# Reading an antibody interface with S-adenosylmethionine decarboxylase proenzyme

The starting design is an antibody Fv whose loops lie across a helix and neighboring strands of its target, S-adenosylmethionine decarboxylase proenzyme. Every structure and outcome here is computed, and none has been confirmed by experiment.

Target sequence: MKSLGRHIIAEFYDCNKEILDNVEAIEKSMKEAAYETGATLVNSSFHRFLPYGVSGVVVISESHLTIHTWPEYGYAAVDLFTCGDDVDPWKAFSYLKKILKSQRVHVVEHLRGKYDEIGIPENSPHKMEV

Starting design: VH: QVQLQESGPGLVKPSETLSLTCTVSGFSLKNPKVHWVRQAPGKGLEWLGVILNPDLELYNTPFTSRLTISVDTSKNQFSLKLSSVTAADTAVYYCARQDDLALEHWGQGTLVTVSS VL: EIVLTQSPDFQSVTPKEKVTITCRASQSVYKYLHWYQQKPDQSPKLLIKHASELESGIPSRFSGSGSGTDFTLTINSLEAEDAATYYCQQGYAVSRTFGQGTKLEIK

Co-folded model of the target and the binder:
């Protein structure tokens, strides 16, 4: 199945609870994770919630990486959307697993922009002269 | 063209470590996506784990304490080690290459018997 | 864990009959459901990927349908060579799971 991009959605379990509630640490870790993919950082935004938790996004040249934490449960929801093969998303998740001290990660992969659903022929349409 | 071939000891004693290799060709080892699957005699297929890149392995939950999957890029080999084996670990072991989210290419399998 | 339940576990069938095998997932796997055929003493062979995409070289009598949680493999005119065990597998979670298998025998 050909698609424009991949959306990789990860559950990080049994994380360090203090790290998950630290907006500065989460922001730094997410920017470093984006760097590990080989992508260029464009922008980021992070917010701390009451009574606990951090939500944030890092925009990179070919997609984005997001996080939402539940420190009270030692849990973080992380997702990465990537449009290219030049970016290694698994390096971001390997890095975050280490920094968050997560004991178990569960990952799903979803294809986004499926060619047959958006009208892209198997032979790229930009190579066809109309 | 993708090819995978398992090799292993055939017989392993209980409590010892089962070690297997999967020799591969026809794809990049930078993004290996090689899965291990086993099948006990007369039983169904059981997923064991995957190596997504050299620094990230995911294991089926019951095996997290006993299973190690690795890659040696200089030898075009993937390895599986399963410690503290019992008769329940007797199975045919397969390596398989993921393509398009499916397990497109399979090795022929290697039987490992755990017996005294 | 995403559990896949196949039905039936076993079926004895006559050549040229239509055979239907079902697979139900414990949660949505979208269309990321694949079907494999395994003959005795052989490796599994991919038949259908993404619920309905027939693999190159697989006879057109095989077809697949479904999405979400309910999936079907159909053999539209069974041949003797189709005697095998059939497995569904979800490809949504990176941690793959298989159905328990459906064994078809020829009468």
């Amino acid at each position: 199945m050909k698609s424009l991009g991949r959306h990789i959605i990860a559950e990080f379990y049994d994380c360090n609870k203090e790290i998950l509630d630290n907006v500065e640490a989460i922001e730094k870790s997410m920017k470093e994770a984006a760097y590990e993919t080989g992508a260029t950082l464009v922008n980021s935004s992070f917010h701390r919630f009451l009574p606990y938790g951090v939500s944030g996004v890092v925009v990179i040249s070919e997609s984005h990486l997001t996080i939402h934490t539940w420190p009270e449960y030692g849990y973080a929801a992380v997702d990465l959307f990537t449009c290219g093969d030049d970016v290694d998303p698994w390096k971001a998740f390997s890095y975050l697993k280490k920094i968050l001290k997560s004991q178990r990660v569960h990952v799903v992969e979803h294809l986004r922009g499926k060619y047959d659903e958006i009208g892209i022929p198997e032979n790229s349409p930009h190579k066809m002269e109309v | 063209q993708v090819q995978l071939q398992e090799s292993g000891p055939g017989l392993v004693k209980p409590s010892e470590t089962l070690s297997l290799t999967c020799t591969v060709s026809g794809f990049s080892l930078k993004n290996p996506k090689v899965h291990w699957v086993r099948q006990a005699p007369g039983k169904g297929l059981e997923w064991l784990g995957v190596i997504l890149n050299p620094d990230l392995e995911l294991y089926n939950t019951p095996f997290t304490s006993r299973l190690t999957i690795s890659v040696d890029t200089s030898k075009n080999q993937f390895s599986l080690k399963l410690s503290s084996v019992t008769a329940a670990d007797t199975a045919v072991y397969y390596c398989a290459r993921q393509d398009d989210l499916a397990l497109e290419h399979w090795g022929q399998g290697t039987l490992v018997t755990v017996s005294s | 864990e995403i559990v896949l339940t196949q039905s039936p576990d076993f079926q004895s069938v006559t050549p040229k009959e239509k055979v239907t095998i079902t697979c139900r997932a414990s949660q949505s796997v979208y269309k990321y459901l694949h079907w494999y055929q395994q003959k005795p003493d052989q490796s599994p062979k991919l038949l259908i990927k993404h619920a309905s995409e027939l693999e190159s070289g697989i006879p057109s009598r095989f077809s697949g349908s479904g999405s979400g949680t309910d999936f079907t493999l159909t053999i539209n005119s069974l041949e003797a060579e189709d005697a095998a065990t059939y497995y569904c597998q979800q490809g949504y979670a990176v941690s793959r799971t298989f159905g328990q298998g459906t064994k078809l025998e020829i009468k």

Numbering runs sequentially along each chain, without an antibody numbering scheme.

Heavy-chain L52, N53 and L56, in CDR-H2, gather around W90 on the target helix. In CDR-H3, heavy-chain D100 holds target M1, while heavy-chain L101 rests against target E109 and L111. Light-chain Y30 and Y32, in CDR-L1, meet target H110. In CDR-L3, light-chain Y92 and V94 form backbone hydrogen bonds with target strand residues E109 and V107, respectively. This design is the first running best.

## Light-chain A93->L

Here's what light-chain A93->L does to this binder: it lowers predicted affinity. The alanine only grazes target H106, V107 and V108, and with leucine the complex cannot be modelled reliably. A larger side chain may crowd CDR-L3 against the strand, but no trustworthy structure confirms that. Alanine stays.

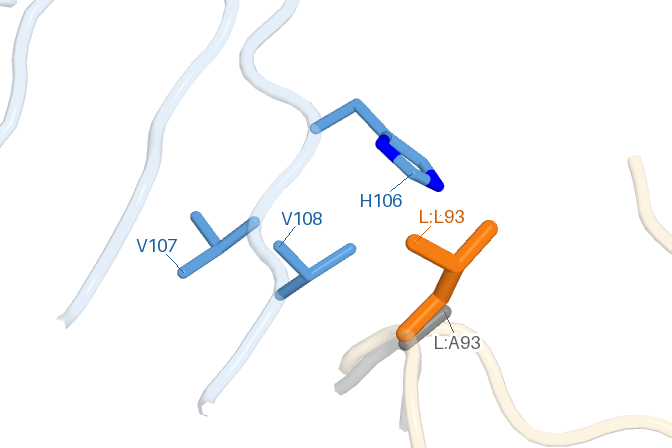
Light-chain A93->L laid onto the earlier design's pose, with the old side chain gray, the new one orange and target H106, V107 and V108 blue. In every panel, a dashed line is a polar contact in that particular model; the text goes by what most predictions agree on, which may be fewer bonds.

## Light-chain Y30->I

The mutation under evaluation is light-chain Y30->I, and the variant is predicted to bind far more loosely than the running best. The tyrosine lies against target H110, whereas the isoleucine variant has no dependable placement. Plausibly, a flat aromatic ring suits the histidine better than a branched side chain does. Tyrosine is kept.

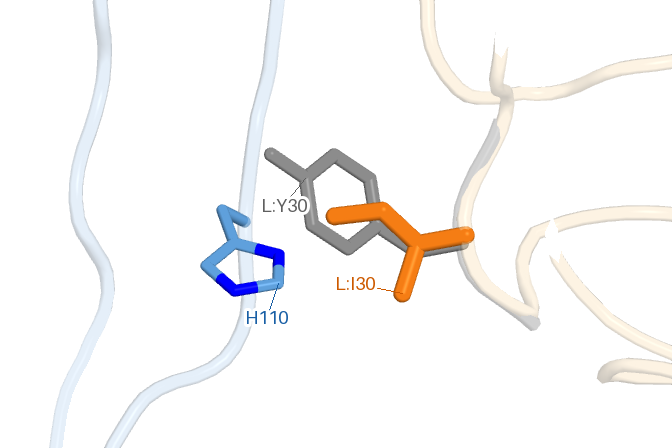
Light-chain Y30->I laid onto the earlier design's pose, beside target H110.

## Light-chain Y92->L

Variant light-chain Y92->L gives a gain in predicted affinity. Both residues sit against target V108 and make the same backbone hydrogen bond with target E109, so the contacts do not explain the gain. This variant becomes the running best.

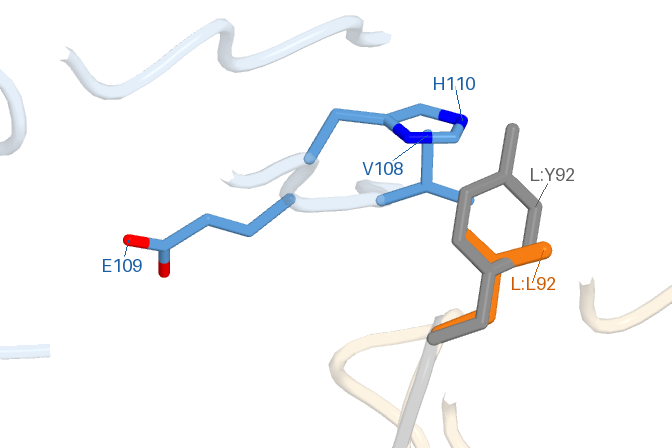
Light-chain Y92->L with target V108, E109 and H110.

## Light-chain S95->I

Light-chain S95->I lowers this binder's predicted affinity. The CDR-L3 serine just brushes target V107, and isoleucine makes no lasting contact with the target. So little contact changes that the cause may lie in the loop's own shape. Serine remains.

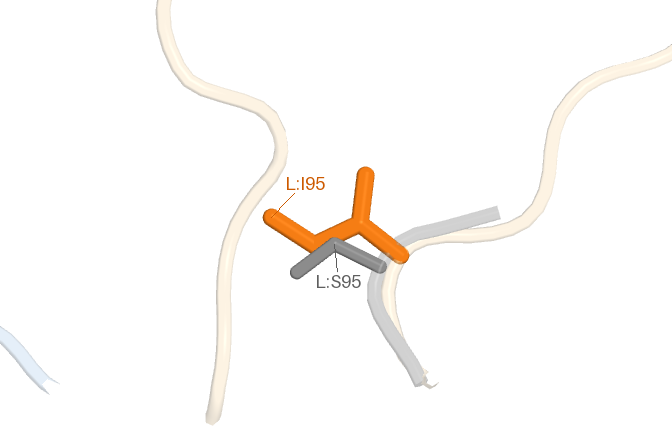
Light-chain S95->I, with no target residue near enough to draw.

## Heavy-chain L58->I

With heavy-chain L58->I, the variant is expected to bind about as tightly as the running best. Leucine in this CDR-H2 position touches target V105 and V107, while its isomer reaches only V105. The contact with V107 therefore seems dispensable. The running best keeps leucine.

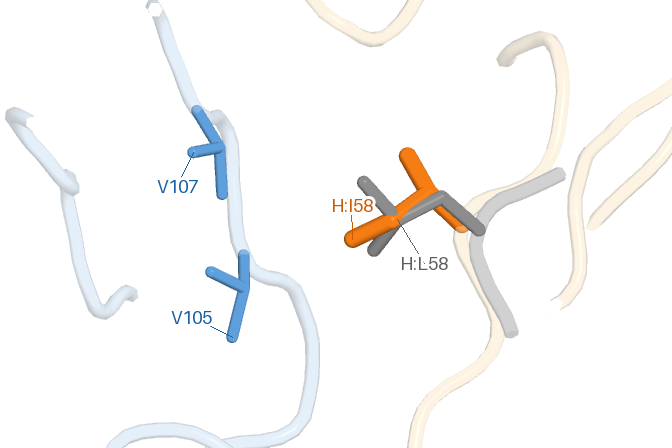
Heavy-chain L58->I with target V105 and V107.

## Heavy-chain L103->F

Variant heavy-chain L103->F comes out roughly level in predicted affinity. Neither side chain at this CDR-H3 position engages the target consistently, which probably explains why the added ring matters so little. The mutation is not carried forward.

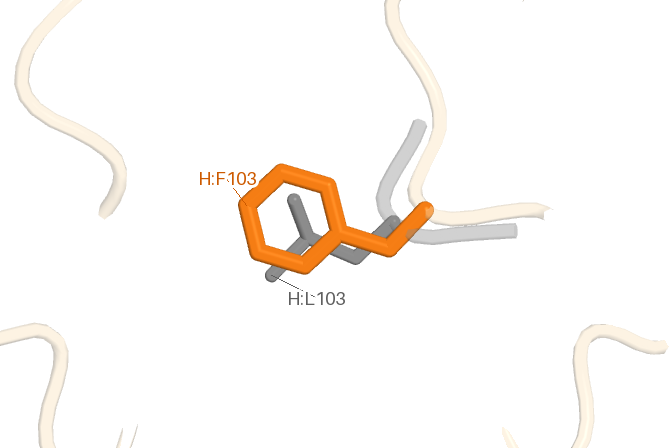
Heavy-chain L103->F, with no target residue within drawing range.

## Heavy-chain N53->I

Here's the effect of heavy-chain N53->I: it raises predicted affinity. Asparagine touches W90 on the target helix, and isoleucine reaches both W90 and K91. Tryptophan's ring and lysine's hydrocarbon stem offer nonpolar surface, which a medium-sized hydrophobic side chain may cover well. The gain comes even though heavy-chain L58 loses contact with target V107. Heavy-chain I53 joins light-chain L92 in the running best.

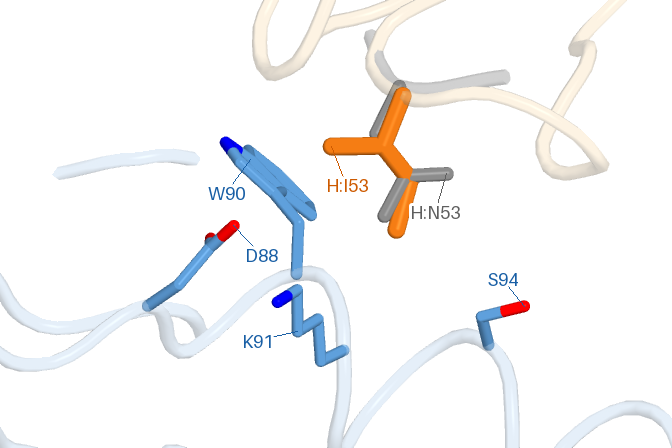
Heavy-chain N53->I with target D88, W90, K91 and S94.

## Heavy-chain L101->W

Next is heavy-chain L101->W, a far looser binder than the running best in the prediction. Tryptophan keeps leucine's contacts with target E109 and L111, reaches target R6 and adds a hydrogen bond to E109. Heavy-chain L58 also regains target V107.

These additions do not account for the large loss. Accommodating the bulky ring may strain the interface, and more contacts need not mean a better fit. Leucine stays.

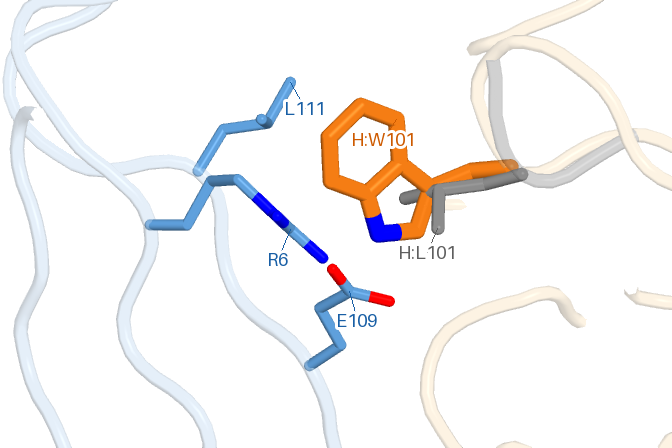
Heavy-chain L101->W with target R6, E109 and L111.

## Light-chain V94->A

Variant light-chain V94->A brings a loss of predicted affinity. In the running best, valine spans target W90 on the helix and V107 on the strand. Alanine still touches V107 and keeps the backbone hydrogen bond to it, but falls short of W90. That missing hydrophobic contact is the likely cost, and valine is retained.

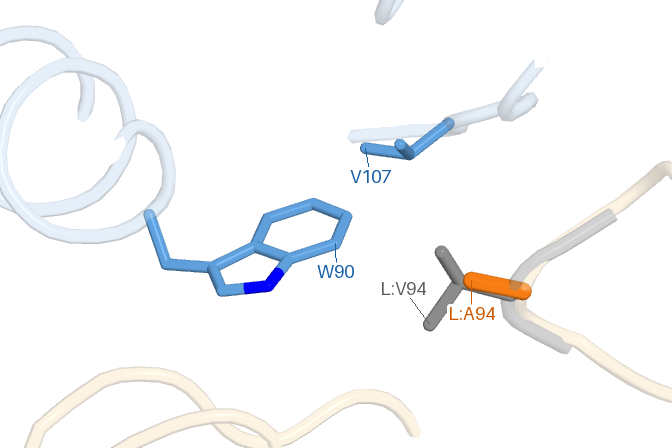
Light-chain V94->A with target W90 and V107.

## Light-chain K31->D

Light-chain K31->D raises the binder's computed affinity. The CDR-L1 lysine has no stable partner on the target, whereas aspartate forms a salt bridge with K114 in a target loop. Replacing a positive charge with a negative one near that lysine probably supplies the gain. The running best now carries light-chain D31 as well.

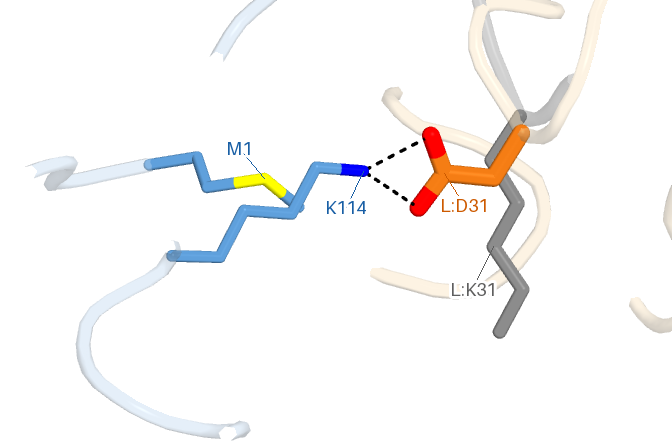
Light-chain K31->D with target M1 and K114.

## Heavy-chain I53->F

The mutation here is heavy-chain I53->F, and the variant is modelled as binding far more loosely than the running best. Phenylalanine meets target W90 and K91 just as isoleucine does, so the contacts leave the drop unexplained. Hydrophobicity alone appears insufficient, and the rigid ring may be too large for this spot. Isoleucine is kept.

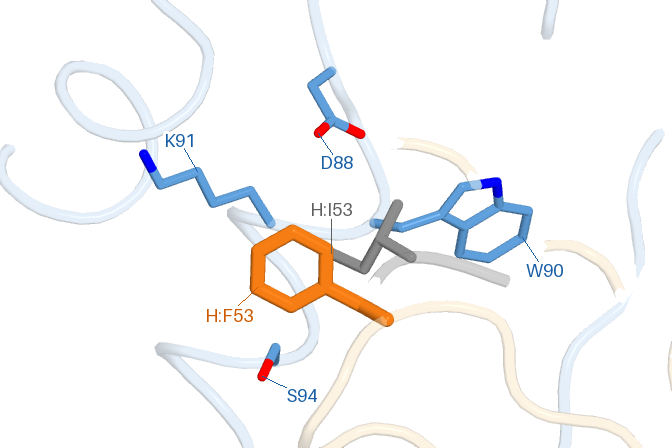
Heavy-chain I53->F with target D88, W90, K91 and S94.

## Light-chain L92->Y

Variant light-chain L92->Y leaves predicted affinity about even. The restored tyrosine keeps the contact with target V108 and the backbone bond to target E109. It also touches target H110, while light-chain Y32 loses its hydrogen bond to that histidine, and these changes may offset each other. Leucine remains in the running best, though its earlier advantage seems to depend on the rest of the design.

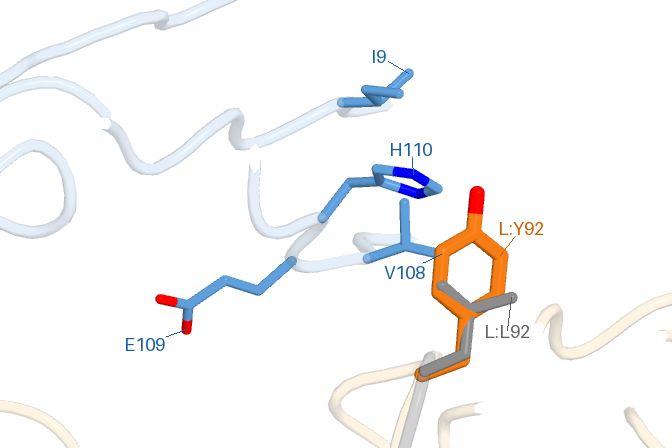
Light-chain L92->Y with target I9, V108, E109 and H110.

## Heavy-chain I53->T

Here's what heavy-chain I53->T does: it lowers expected affinity. Threonine keeps target W90 but no longer reaches K91, and heavy-chain L56 loses target F93. Threonine branches as isoleucine does but is shorter and polar. Taken with asparagine and phenylalanine, this suggests that the position needs both nonpolar character and intermediate size. Isoleucine stays.

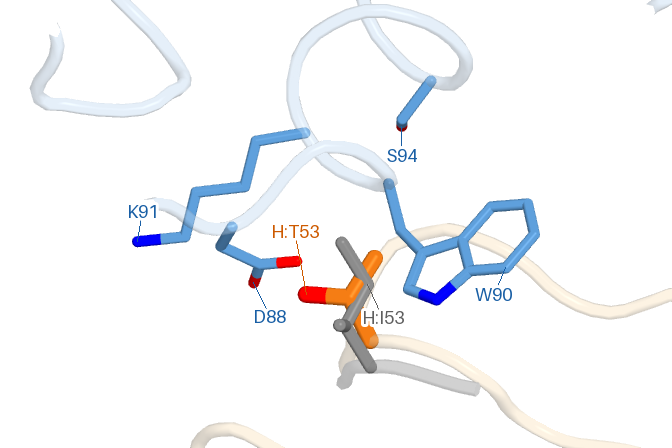
Heavy-chain I53->T with target D88, W90, K91 and S94.

## Heavy-chain L101->P

With heavy-chain L101->P, the variant is predicted to bind less tightly than the running best. Proline gives up leucine's contacts with target E109 and L111, and neighboring heavy-chain D100 loses both its packing and its hydrogen bond with target M1. Proline restricts the backbone and may reshape CDR-H3. A new hydrogen bond from heavy-chain N31 to target D88 apparently does not compensate, and leucine is retained.

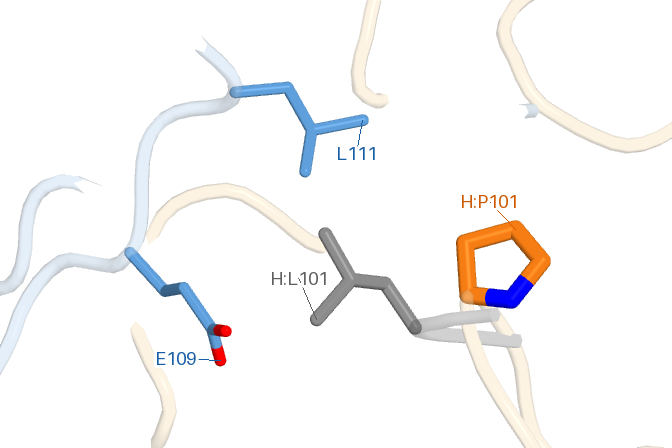
Heavy-chain L101->P with target E109 and L111.

## Heavy-chain L56->I

Variant heavy-chain L56->I shows a loss in predicted affinity. Leucine lies along the target helix against W90, F93 and S94, while isoleucine keeps only F93 and S94. Moving the branch point toward the backbone seems to cost a useful contact with the tryptophan. Leucine stays.

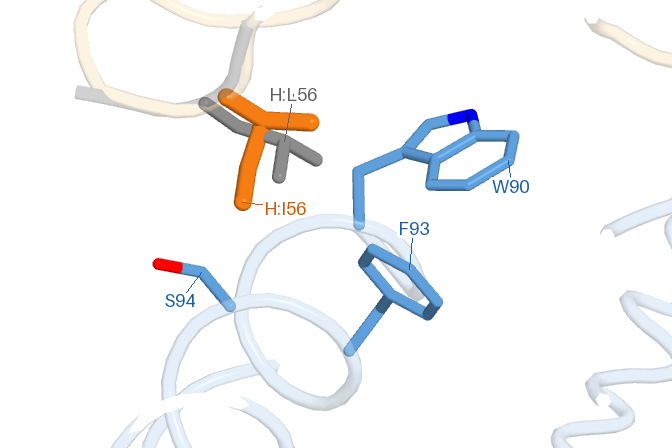
Heavy-chain L56->I with target W90, F93 and S94.

## The overall best: heavy-chain N53->I with light-chain K31->D and Y92->L

The design carrying these three mutations is predicted to bind far more tightly than the starting design, and its interface is modelled with confidence.

Final design: VH: QVQLQESGPGLVKPSETLSLTCTVSGFSLKNPKVHWVRQAPGKGLEWLGVILIPDLELYNTPFTSRLTISVDTSKNQFSLKLSSVTAADTAVYYCARQDDLALEHWGQGTLVTVSS VL: EIVLTQSPDFQSVTPKEKVTITCRASQSVYDYLHWYQQKPDQSPKLLIKHASELESGIPSRFSGSGSGTDFTLTINSLEAEDAATYYCQQGLAVSRTFGQGTKLEIK

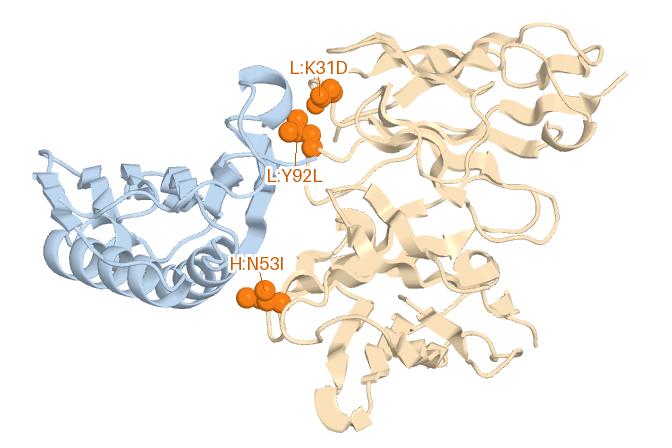
The whole final complex, with the target pale blue, the binder pale orange and side chains that differ from the start as orange spheres.

## What this target wants from a binder

Around target W90, the predictions favor aliphatic side chains of particular shapes: isoleucine at heavy-chain 53, leucine at heavy-chain 56 and valine at light-chain 94. Along the target strand, they favor leucine at heavy-chain 101 against E109 and L111, and tyrosine at light-chain 30 against H110. Opposite target K114, they favor a negatively charged aspartate at light-chain 31.

CDR-L3 holds the strand through backbone hydrogen bonds, and in the final setting light-chain 92 accepts leucine or tyrosine about equally. Heavy-chain 58 and 103 also tolerate the replacements tried.

The predictions argue against large rings at heavy-chain 53 and 101, proline at heavy-chain 101, and bulkier aliphatic residues in place of light-chain A93 and S95. They also disfavor shortening or rebranching a side chain so that it no longer reaches target W90.